# Substitutions in a minibinder against a Nocardia LysR substrate-binding domain-containing protein

The target is a LysR substrate-binding domain-containing protein from Nocardia.

Target sequence: MRHQPTALGWVETEVSDAPMWDRAQVRRLARHLGYVVVWPEPSVIPLVDQVRAADVDVVITPSPGHLSPLVLNAVLYVAEIETCSPRLSFARWTALREGVFA

Starting binder sequence: GEEEEEEEEEEKEVEKLIKEVVEELRRALREYEDAKEDYTIHITIRIPKRLTFYLAALLQAIIEVVEAHGNDKITVKLEFIIT

Folding the sequences together gives this model.
Amino acid sequence: MRHQPTALGWVETEVSDAPMWDRAQVRRLARHLGYVVVWPEPSVIPLVDQVRAADVDVVITPSPGHLSPLVLNAVLYVAEIETCSPRLSFARWTALREGVFA
Amino acid sequence: GEEEEEEEEEEKEVEKLIKEVVEELRRALREYEDAKEDYTIHITIRIPKRLTFYLAALLQAIIEVVEAHGNDKITVKLEFIIT
């Protein structure tokens, strides 16, 4: 566990109608949950790989529509996901056996 | 073939799991639709490893229910355990 939890803020600009509003909502939820937000730089790298590189435990996004179901599933192997509206909290996938194939 | 029969059984098993999760979630959301204070609904879903290929479909179904029936005072917390 980390002493200062960090979150990757994720706002998909092609989905968002109001990116500044959406970023503010992500920051508000992060404060409520006790996370420090880091924002990704523009990138063509898949989100899962960005999450690994940023070494965060959670991704915070305005709504589930900012992630496709396939991306959401993939990220949950490496991090939790929190959405602002609706408020969903996805725990990371848990396997009962260590060494389970990724 | 034998592979086609296994996939058909898995799809039916996943459909049953999805239906049960959705029904439980919809019922819980309806029970707390008038909540005056923040409330967290905690759902734990156990999924056999052999069915993990279908996880995206399960996630989509859950999201659709929450988007249709959720409100600002309810957090739905989802925990998935791969068995």

All structures and binding outcomes described here are computed predictions, not measurements.

## The paired strands and neighbouring helix

With K77I and L78Q, interaction with the target is predicted to be disfavoured relative to the starting design, which remains the baseline. Binder position 77 still touches target Ser89. Binder Gln78 keeps the backbone hydrogen bonds to target Ser89 and Ala91, but sets a polar amide against target Phe90, probably a poorer partner for that ring than leucine.

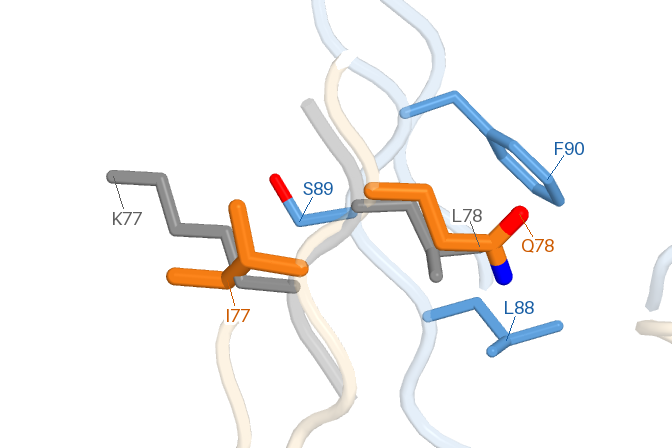
L78Q and K77I beside target Leu88, Ser89 and Phe90, with old side chains gray, new ones orange and target residues blue. These views use one predicted model apiece and draw its polar contacts as dashes; only those that persist from model to model count as bonds in the text.

V76A, L78E and I81L in the binder greatly weaken predicted binding. The original residues, all on the second strand, rest against target Leu88, Phe90 and Leu96, respectively. The mutant cannot be placed reliably, but a charge beside Phe90 and less hydrophobic bulk beside Leu88 are plausible causes.

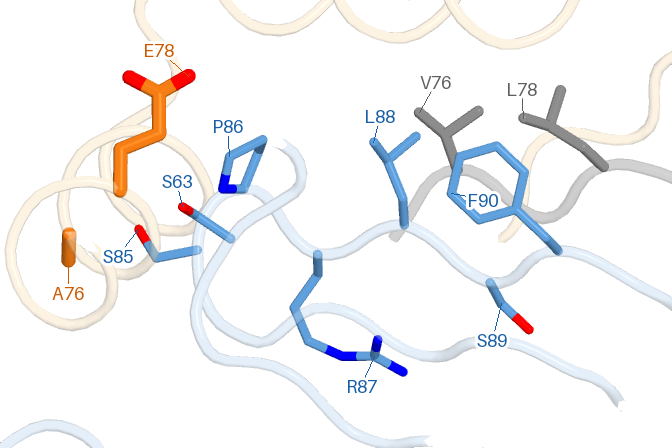
L78E and V76A laid onto the baseline pose, near target Arg87, Leu88, Ser89 and Phe90.

A56P, L78F and E79Q together are a probable improvement, and all three enter the baseline. In the binder's second helix, Ala56 met only target Pro69, whereas Pro56 also reaches Leu70 and Asn73. Binder Phe78 preserves the strand pairing and offers target Phe90 an aromatic partner. These changes may outweigh Gln79 loosening from target Ala91 and binder Ile63 leaving Phe90, although no substitution is tested alone.

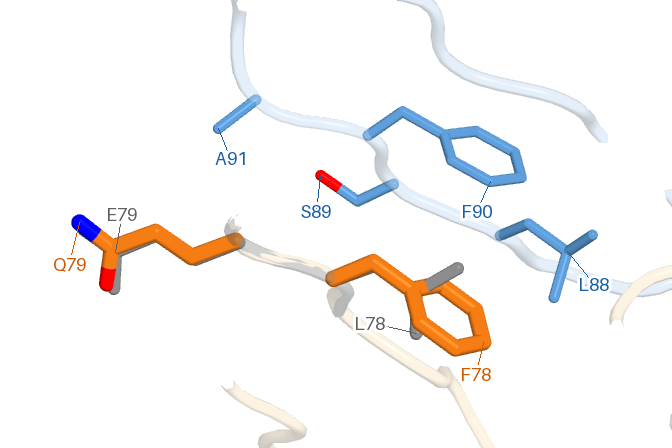
L78F and E79Q with target Leu88, Ser89, Phe90 and Ala91.

L59P and I74T seem to diminish predicted affinity sharply. Binder Leu59 spans target Leu72, Asn73, Leu76, Phe90 and Trp93, of which proline retains only Leu72 and Trp93. Lacking an amide hydrogen, proline may also distort this part of the helix. Binder position 74 only grazes target Arg87 with either side chain.

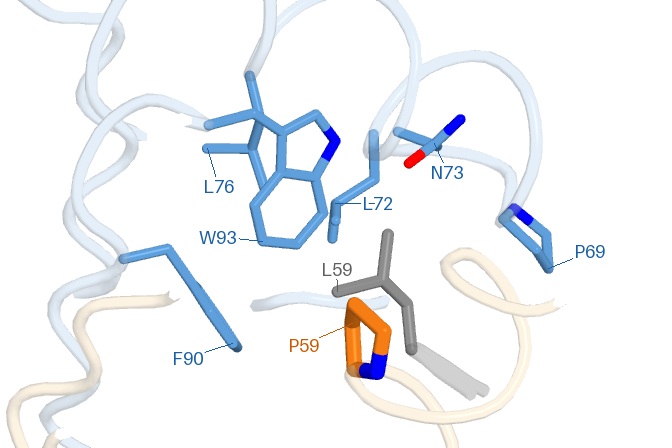
L59P among target Pro69, Leu72, Asn73, Leu76, Phe90 and Trp93.

## Around target Trp93 and Phe90

Following K49R and L55Y, modelled binding is enhanced, and both substitutions are carried forward. Binder Arg49 brushes target Ala95 and Phe101 from a loop where lysine had no stable contact. On the helix, Tyr55 meets target Trp93 as leucine did, perhaps benefiting from its aromatic surface. Target Leu88 now contacts binder Phe78 instead of Val76.

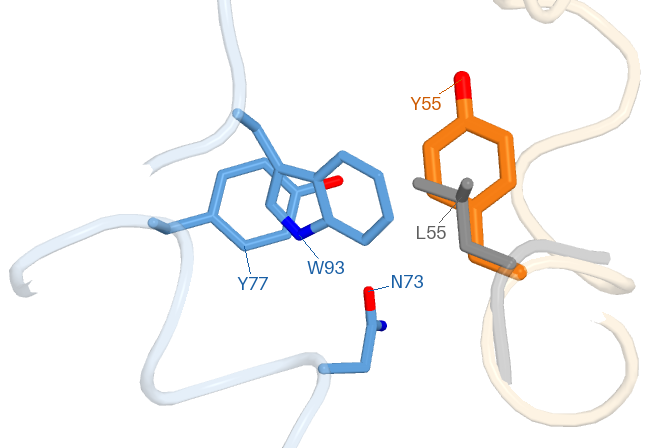
L55Y with target Asn73, Tyr77 and Trp93.

The F78L and F80M mutant is predicted to be an equivalent binder and is not retained. Both positions keep their backbone hydrogen bonds, but Leu78 gives up target Leu88 and Met80 gives up target Phe90. Binder Val76 and Ile63 pick up those respective contacts, suggesting that neighbouring hydrophobic residues can compensate for one another.

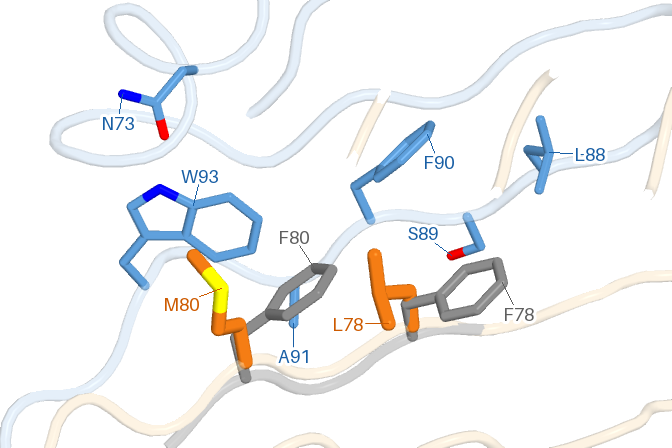
F78L and F80M near target Leu88, Phe90, Ala91 and Trp93.

With Y55L, K77Y and I81V, interaction is expected to be disfavoured. Binder Leu55 still meets target Trp93, and the new tyrosine reaches target Ala91 as well as Ser89. The shorter Val81, however, loses target Leu96. That gap, or the missing ring at binder position 55, could account for the decline.

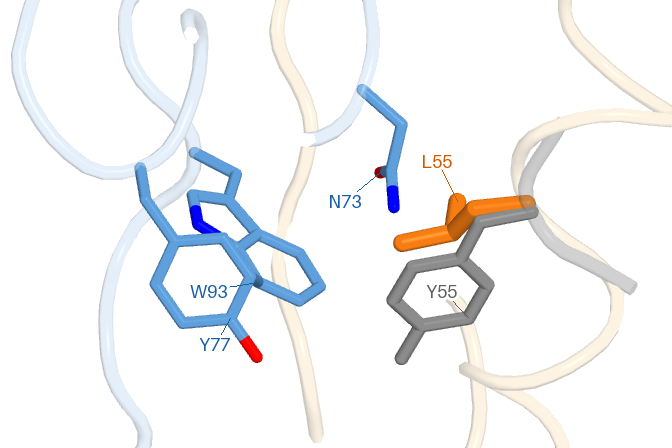
Y55L with target Asn73, Tyr77 and Trp93.

K77I and F80Y in the binder weaken predicted binding. Ile77 keeps the contact with target Ser89. Tyr80 stays against target Trp93 but trades Phe90 for Ala91 and loses its backbone bond to Thr94, while binder Ile82 loses its own to target Leu96. The added hydroxyl may unsettle the strand's end in this combination, though K77I could also contribute.

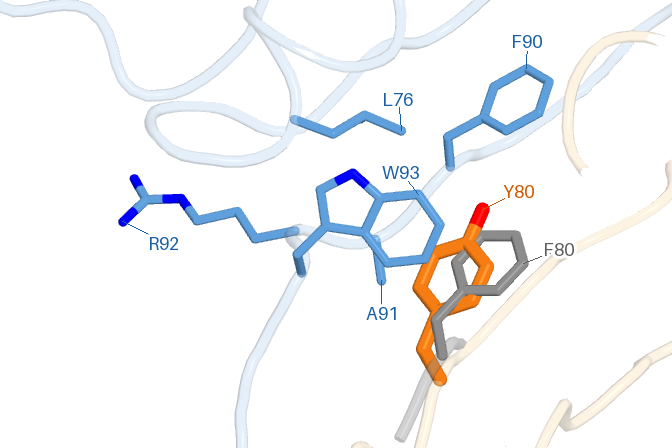
F80Y among target Leu76, Phe90, Ala91, Arg92 and Trp93.

I63D, E67Q and F80Y amount to a probable severe impairment, with no dependable model of the complex. In the baseline, binder helix residues Ile63 and Glu67 lie against target Pro64 and Pro86, and Phe80 against target Phe90 and Trp93. Aspartate at 63 would bring a charge to a nonpolar contact, a likely but unisolated cause.

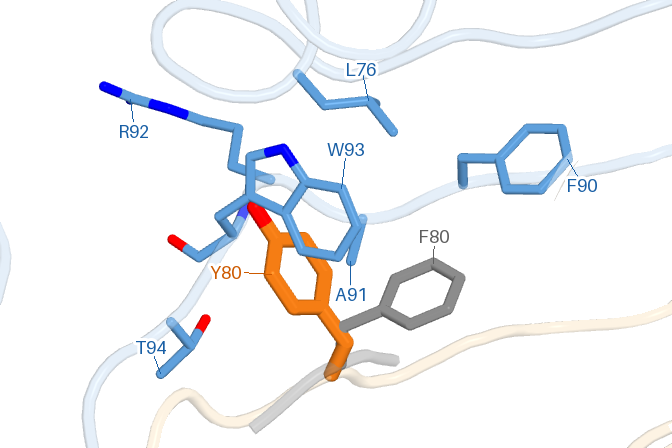
F80Y laid onto the baseline pose, near target Phe90, Trp93 and Thr94.

Q60T and F78W appear to diminish computed affinity. Binder Thr60 scarcely reaches target Pro69, which the longer glutamine contacted. Trp78 keeps the strand pairing and target Phe90 but loses Leu88 despite its size, so the indole may fit this site poorly.

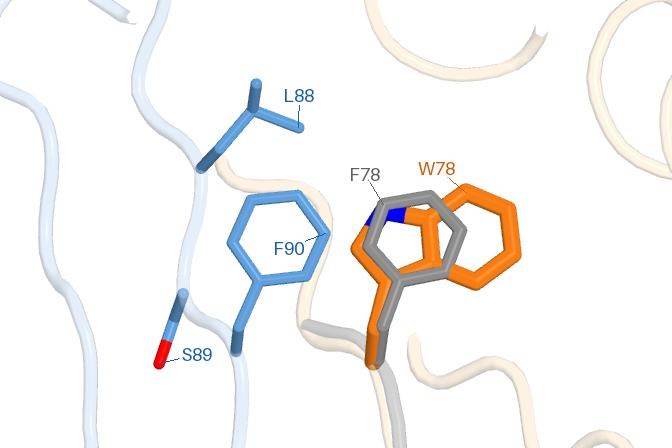
F78W with target Leu88, Ser89 and Phe90.

Following R46A and F78I, predicted binding is essentially unaltered, and the baseline stands. Ala46, on the binder's first strand, removes only a glancing contact with target Leu96. Ile78 keeps target Phe90 and cedes Leu88 to binder Val76, again suggesting that an aliphatic residue can serve here. The backbone bond from binder Phe80 to target Thr94 disappears without evident net cost.

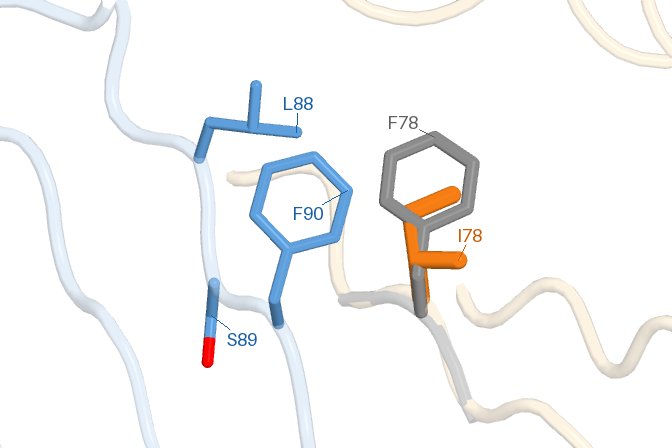
F78I with target Leu88, Ser89 and Phe90.

For the Q79G and F80Y mutant, the computed verdict is an equivalent binder, and neither substitution is kept. Binder position 79 remains marginal to target Ala91. Tyr80 again loses target Phe90 and Thr94, but now hydrogen-bonds to the Ala91 backbone and lies along Ala91, Arg92 and Trp93. This, with a new hydrogen bond from binder Thr52 to target Tyr77, may offset packing lost at binder Ile81 and Ile82.

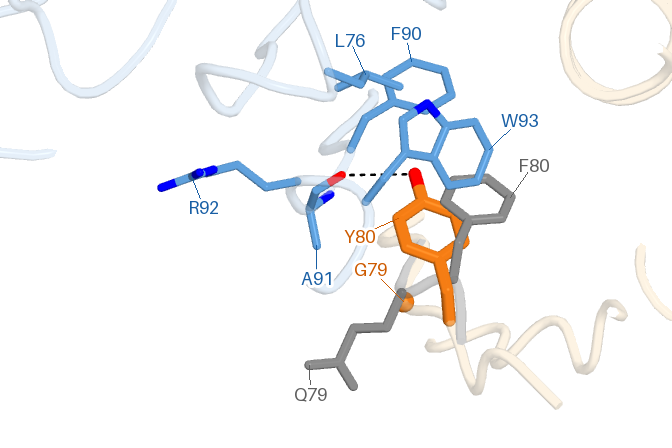
F80Y and Q79G near target Phe90, Ala91, Arg92 and Trp93.

## The edges of the interface

With P56G and E67D, interaction is predicted to be strongly disfavoured, and the binder's placement becomes uncertain. Glycine removes the ring that met target Pro69, Leu70 and Asn73 and makes the backbone more flexible. Aspartate shortens the side chain that reached target Pro86. Either change might loosen the helix's hold.

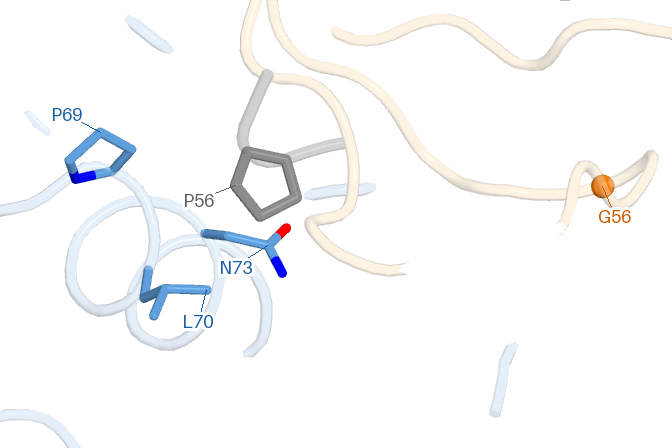
P56G laid onto the baseline pose, with target Pro69, Leu70 and Asn73.

R49Q, Q60N and I82V leave modelled binding about as it is, and are not adopted. Binder Gln49 drops the faint contacts with target Ala95 and Phe101, while Asn60 still meets target Pro69. Val82 only skims target Trp93 and Phe101 and loses the backbone bonds to Thr94 and Leu96. Gains elsewhere, including a hydrogen bond from binder Thr52 to target Tyr77, may compensate.

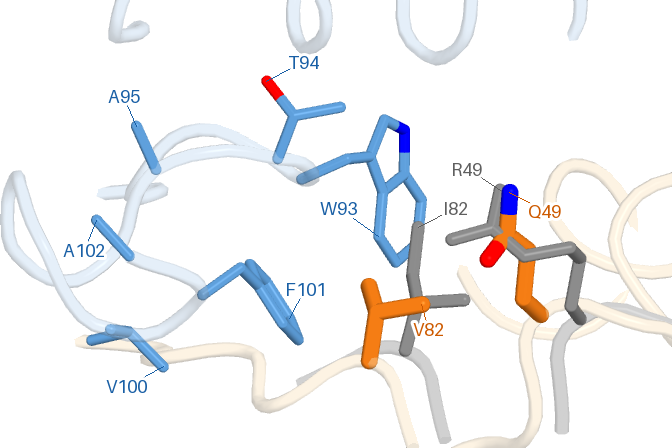
I82V and R49Q near target Trp93, Thr94, Ala95 and Phe101.

## The hydrophobic centre and adjoining strand

A35T and F80L are a probable improvement, and both join the baseline. Binder loop position 35 makes no lasting target contact before or after. Leu80 relinquishes target Phe90 but keeps Trp93 and the backbone bond to Thr94. Binder Ile47, Tyr55 and Ile63 gain target Trp93, Tyr77 and Phe90, respectively, while binder Leu59 leaves Trp93 and Phe78 leaves Leu88. The smaller leucine may permit this repacking, although an indirect effect of A35T cannot be excluded.

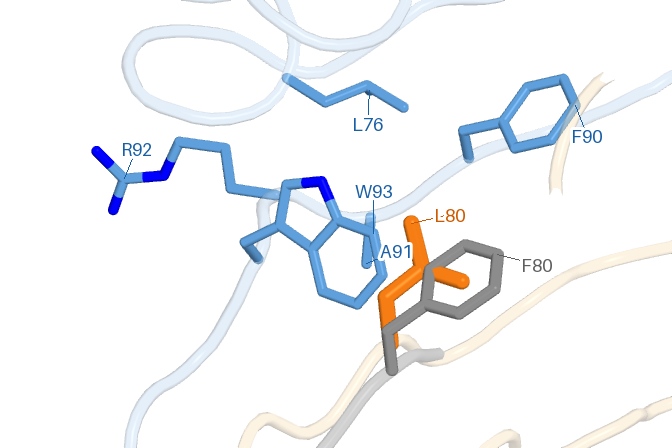
F80L among target Leu76, Phe90, Ala91, Arg92 and Trp93.

L59V, K77P and Q79E seem to diminish predicted affinity greatly. Binder Val59 retains target Leu72 but loses Asn73, Leu76 and Phe90, suggesting again that leucine's reach matters. Pro77 hardly meets target Ser89 and may strain the binder's strand. Position 79 stays peripheral to target Ala91.

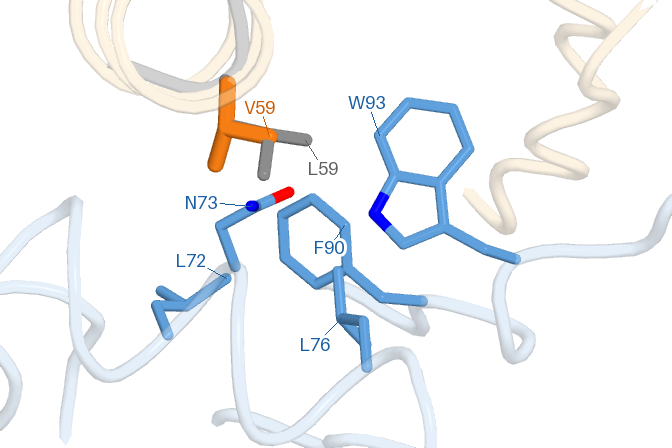
L59V among target Leu72, Asn73, Leu76, Phe90 and Trp93.

Following K77R and F78R, computed binding is markedly reduced. Binder Arg77 gains a salt bridge to target Glu82 and a hydrogen bond to Ser89, and Arg78 preserves the strand pairing. The cost of placing a charge against target Phe90 probably exceeds those gains. Binder Tyr55 also loses target Tyr77.

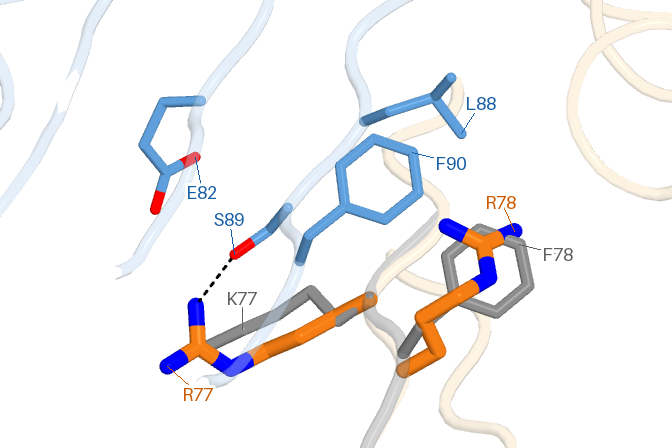
F78R and K77R with target Glu82, Leu88, Ser89 and Phe90.

The V76T and I82L mutant is modelled as an equivalent binder, leaving the baseline unchanged. The more polar Thr76 loses target Leu88 but keeps its backbone bonds to Arg87 and Ser89. Binder Leu82 stays on target Trp93 and adds packing against Thr94 while losing the backbone bond to Leu96. Both positions appear to tolerate substitutions of similar size.

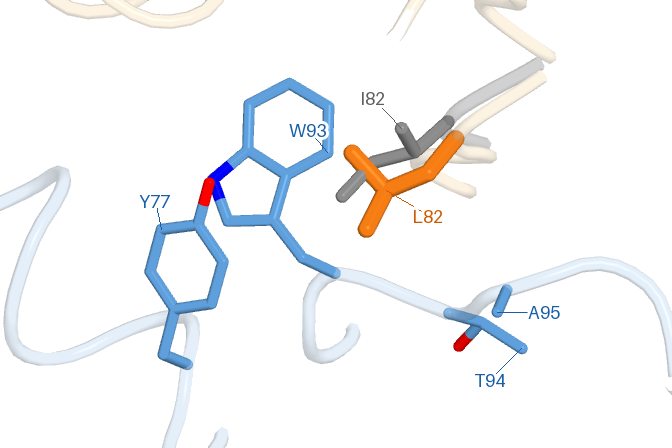
I82L with target Tyr77, Trp93, Thr94 and Ala95.

With E67T, F78W and I82V, interaction is expected to be disfavoured. Binder Thr67 makes only slight contact with target Pro86, where glutamate rested more fully. Trp78 and Val82 keep their predecessors' partners, so the contacts explain little else, though tryptophan may again be too bulky.

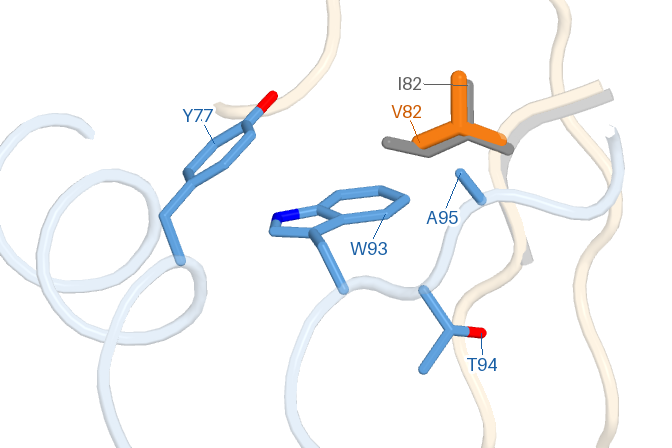
I82V with target Tyr77, Trp93, Thr94 and Ala95.

## The whole interface

The best design carries A35T, K49R, L55Y, A56P, L78F, E79Q and F80L. It is predicted to bind far better than the starting design, with a confidently modelled interface.

Final binder sequence: GEEEEEEEEEEKEVEKLIKEVVEELRRALREYEDTKEDYTIHITIRIPRRLTFYYPALLQAIIEVVEAHGNDKITVKFQLIIT

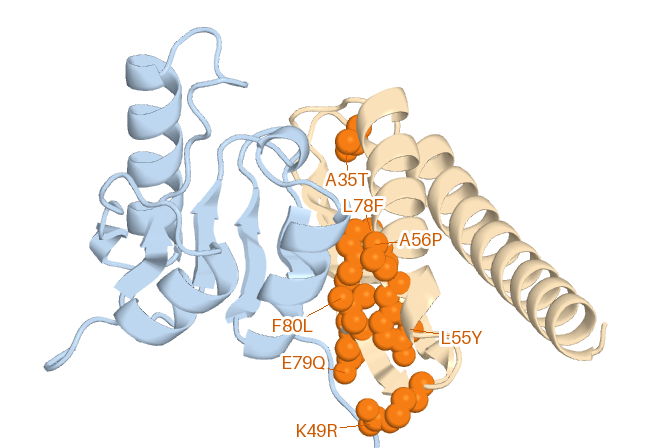
The final complex, with the target pale blue, the binder pale orange and side chains that differ from the start as orange spheres.

The predictions favour a binder strand whose positions 76, 78, 80 and 82 pair with the target backbone from Arg87 to Leu96. Pairing alone appears insufficient: binder position 78 needs a hydrophobic side chain against target Phe90, with phenylalanine, leucine and isoleucine all compatible. Leucine at 80 and an aliphatic residue at 82 suit target Trp93, and isoleucine at 81 reaches target Leu96.

On the binder's helix, the favoured arrangement has Tyr55 against target Tyr77 and Trp93, Pro56 against target Pro69, Leu70 and Asn73, and Leu59 spanning target Leu72, Asn73, Leu76 and Phe90. Binder Ile63, Val66 and the long side chain of Glu67 extend the contact over target Pro64 and Pro86.

Because substitutions are always combined, individual preferences remain inferences. With that caveat, the predictions argue against polar or charged residues or tryptophan at binder position 78, proline or valine at 59, aspartate at 63, glycine at 56, proline at 77 and shorter side chains at 67.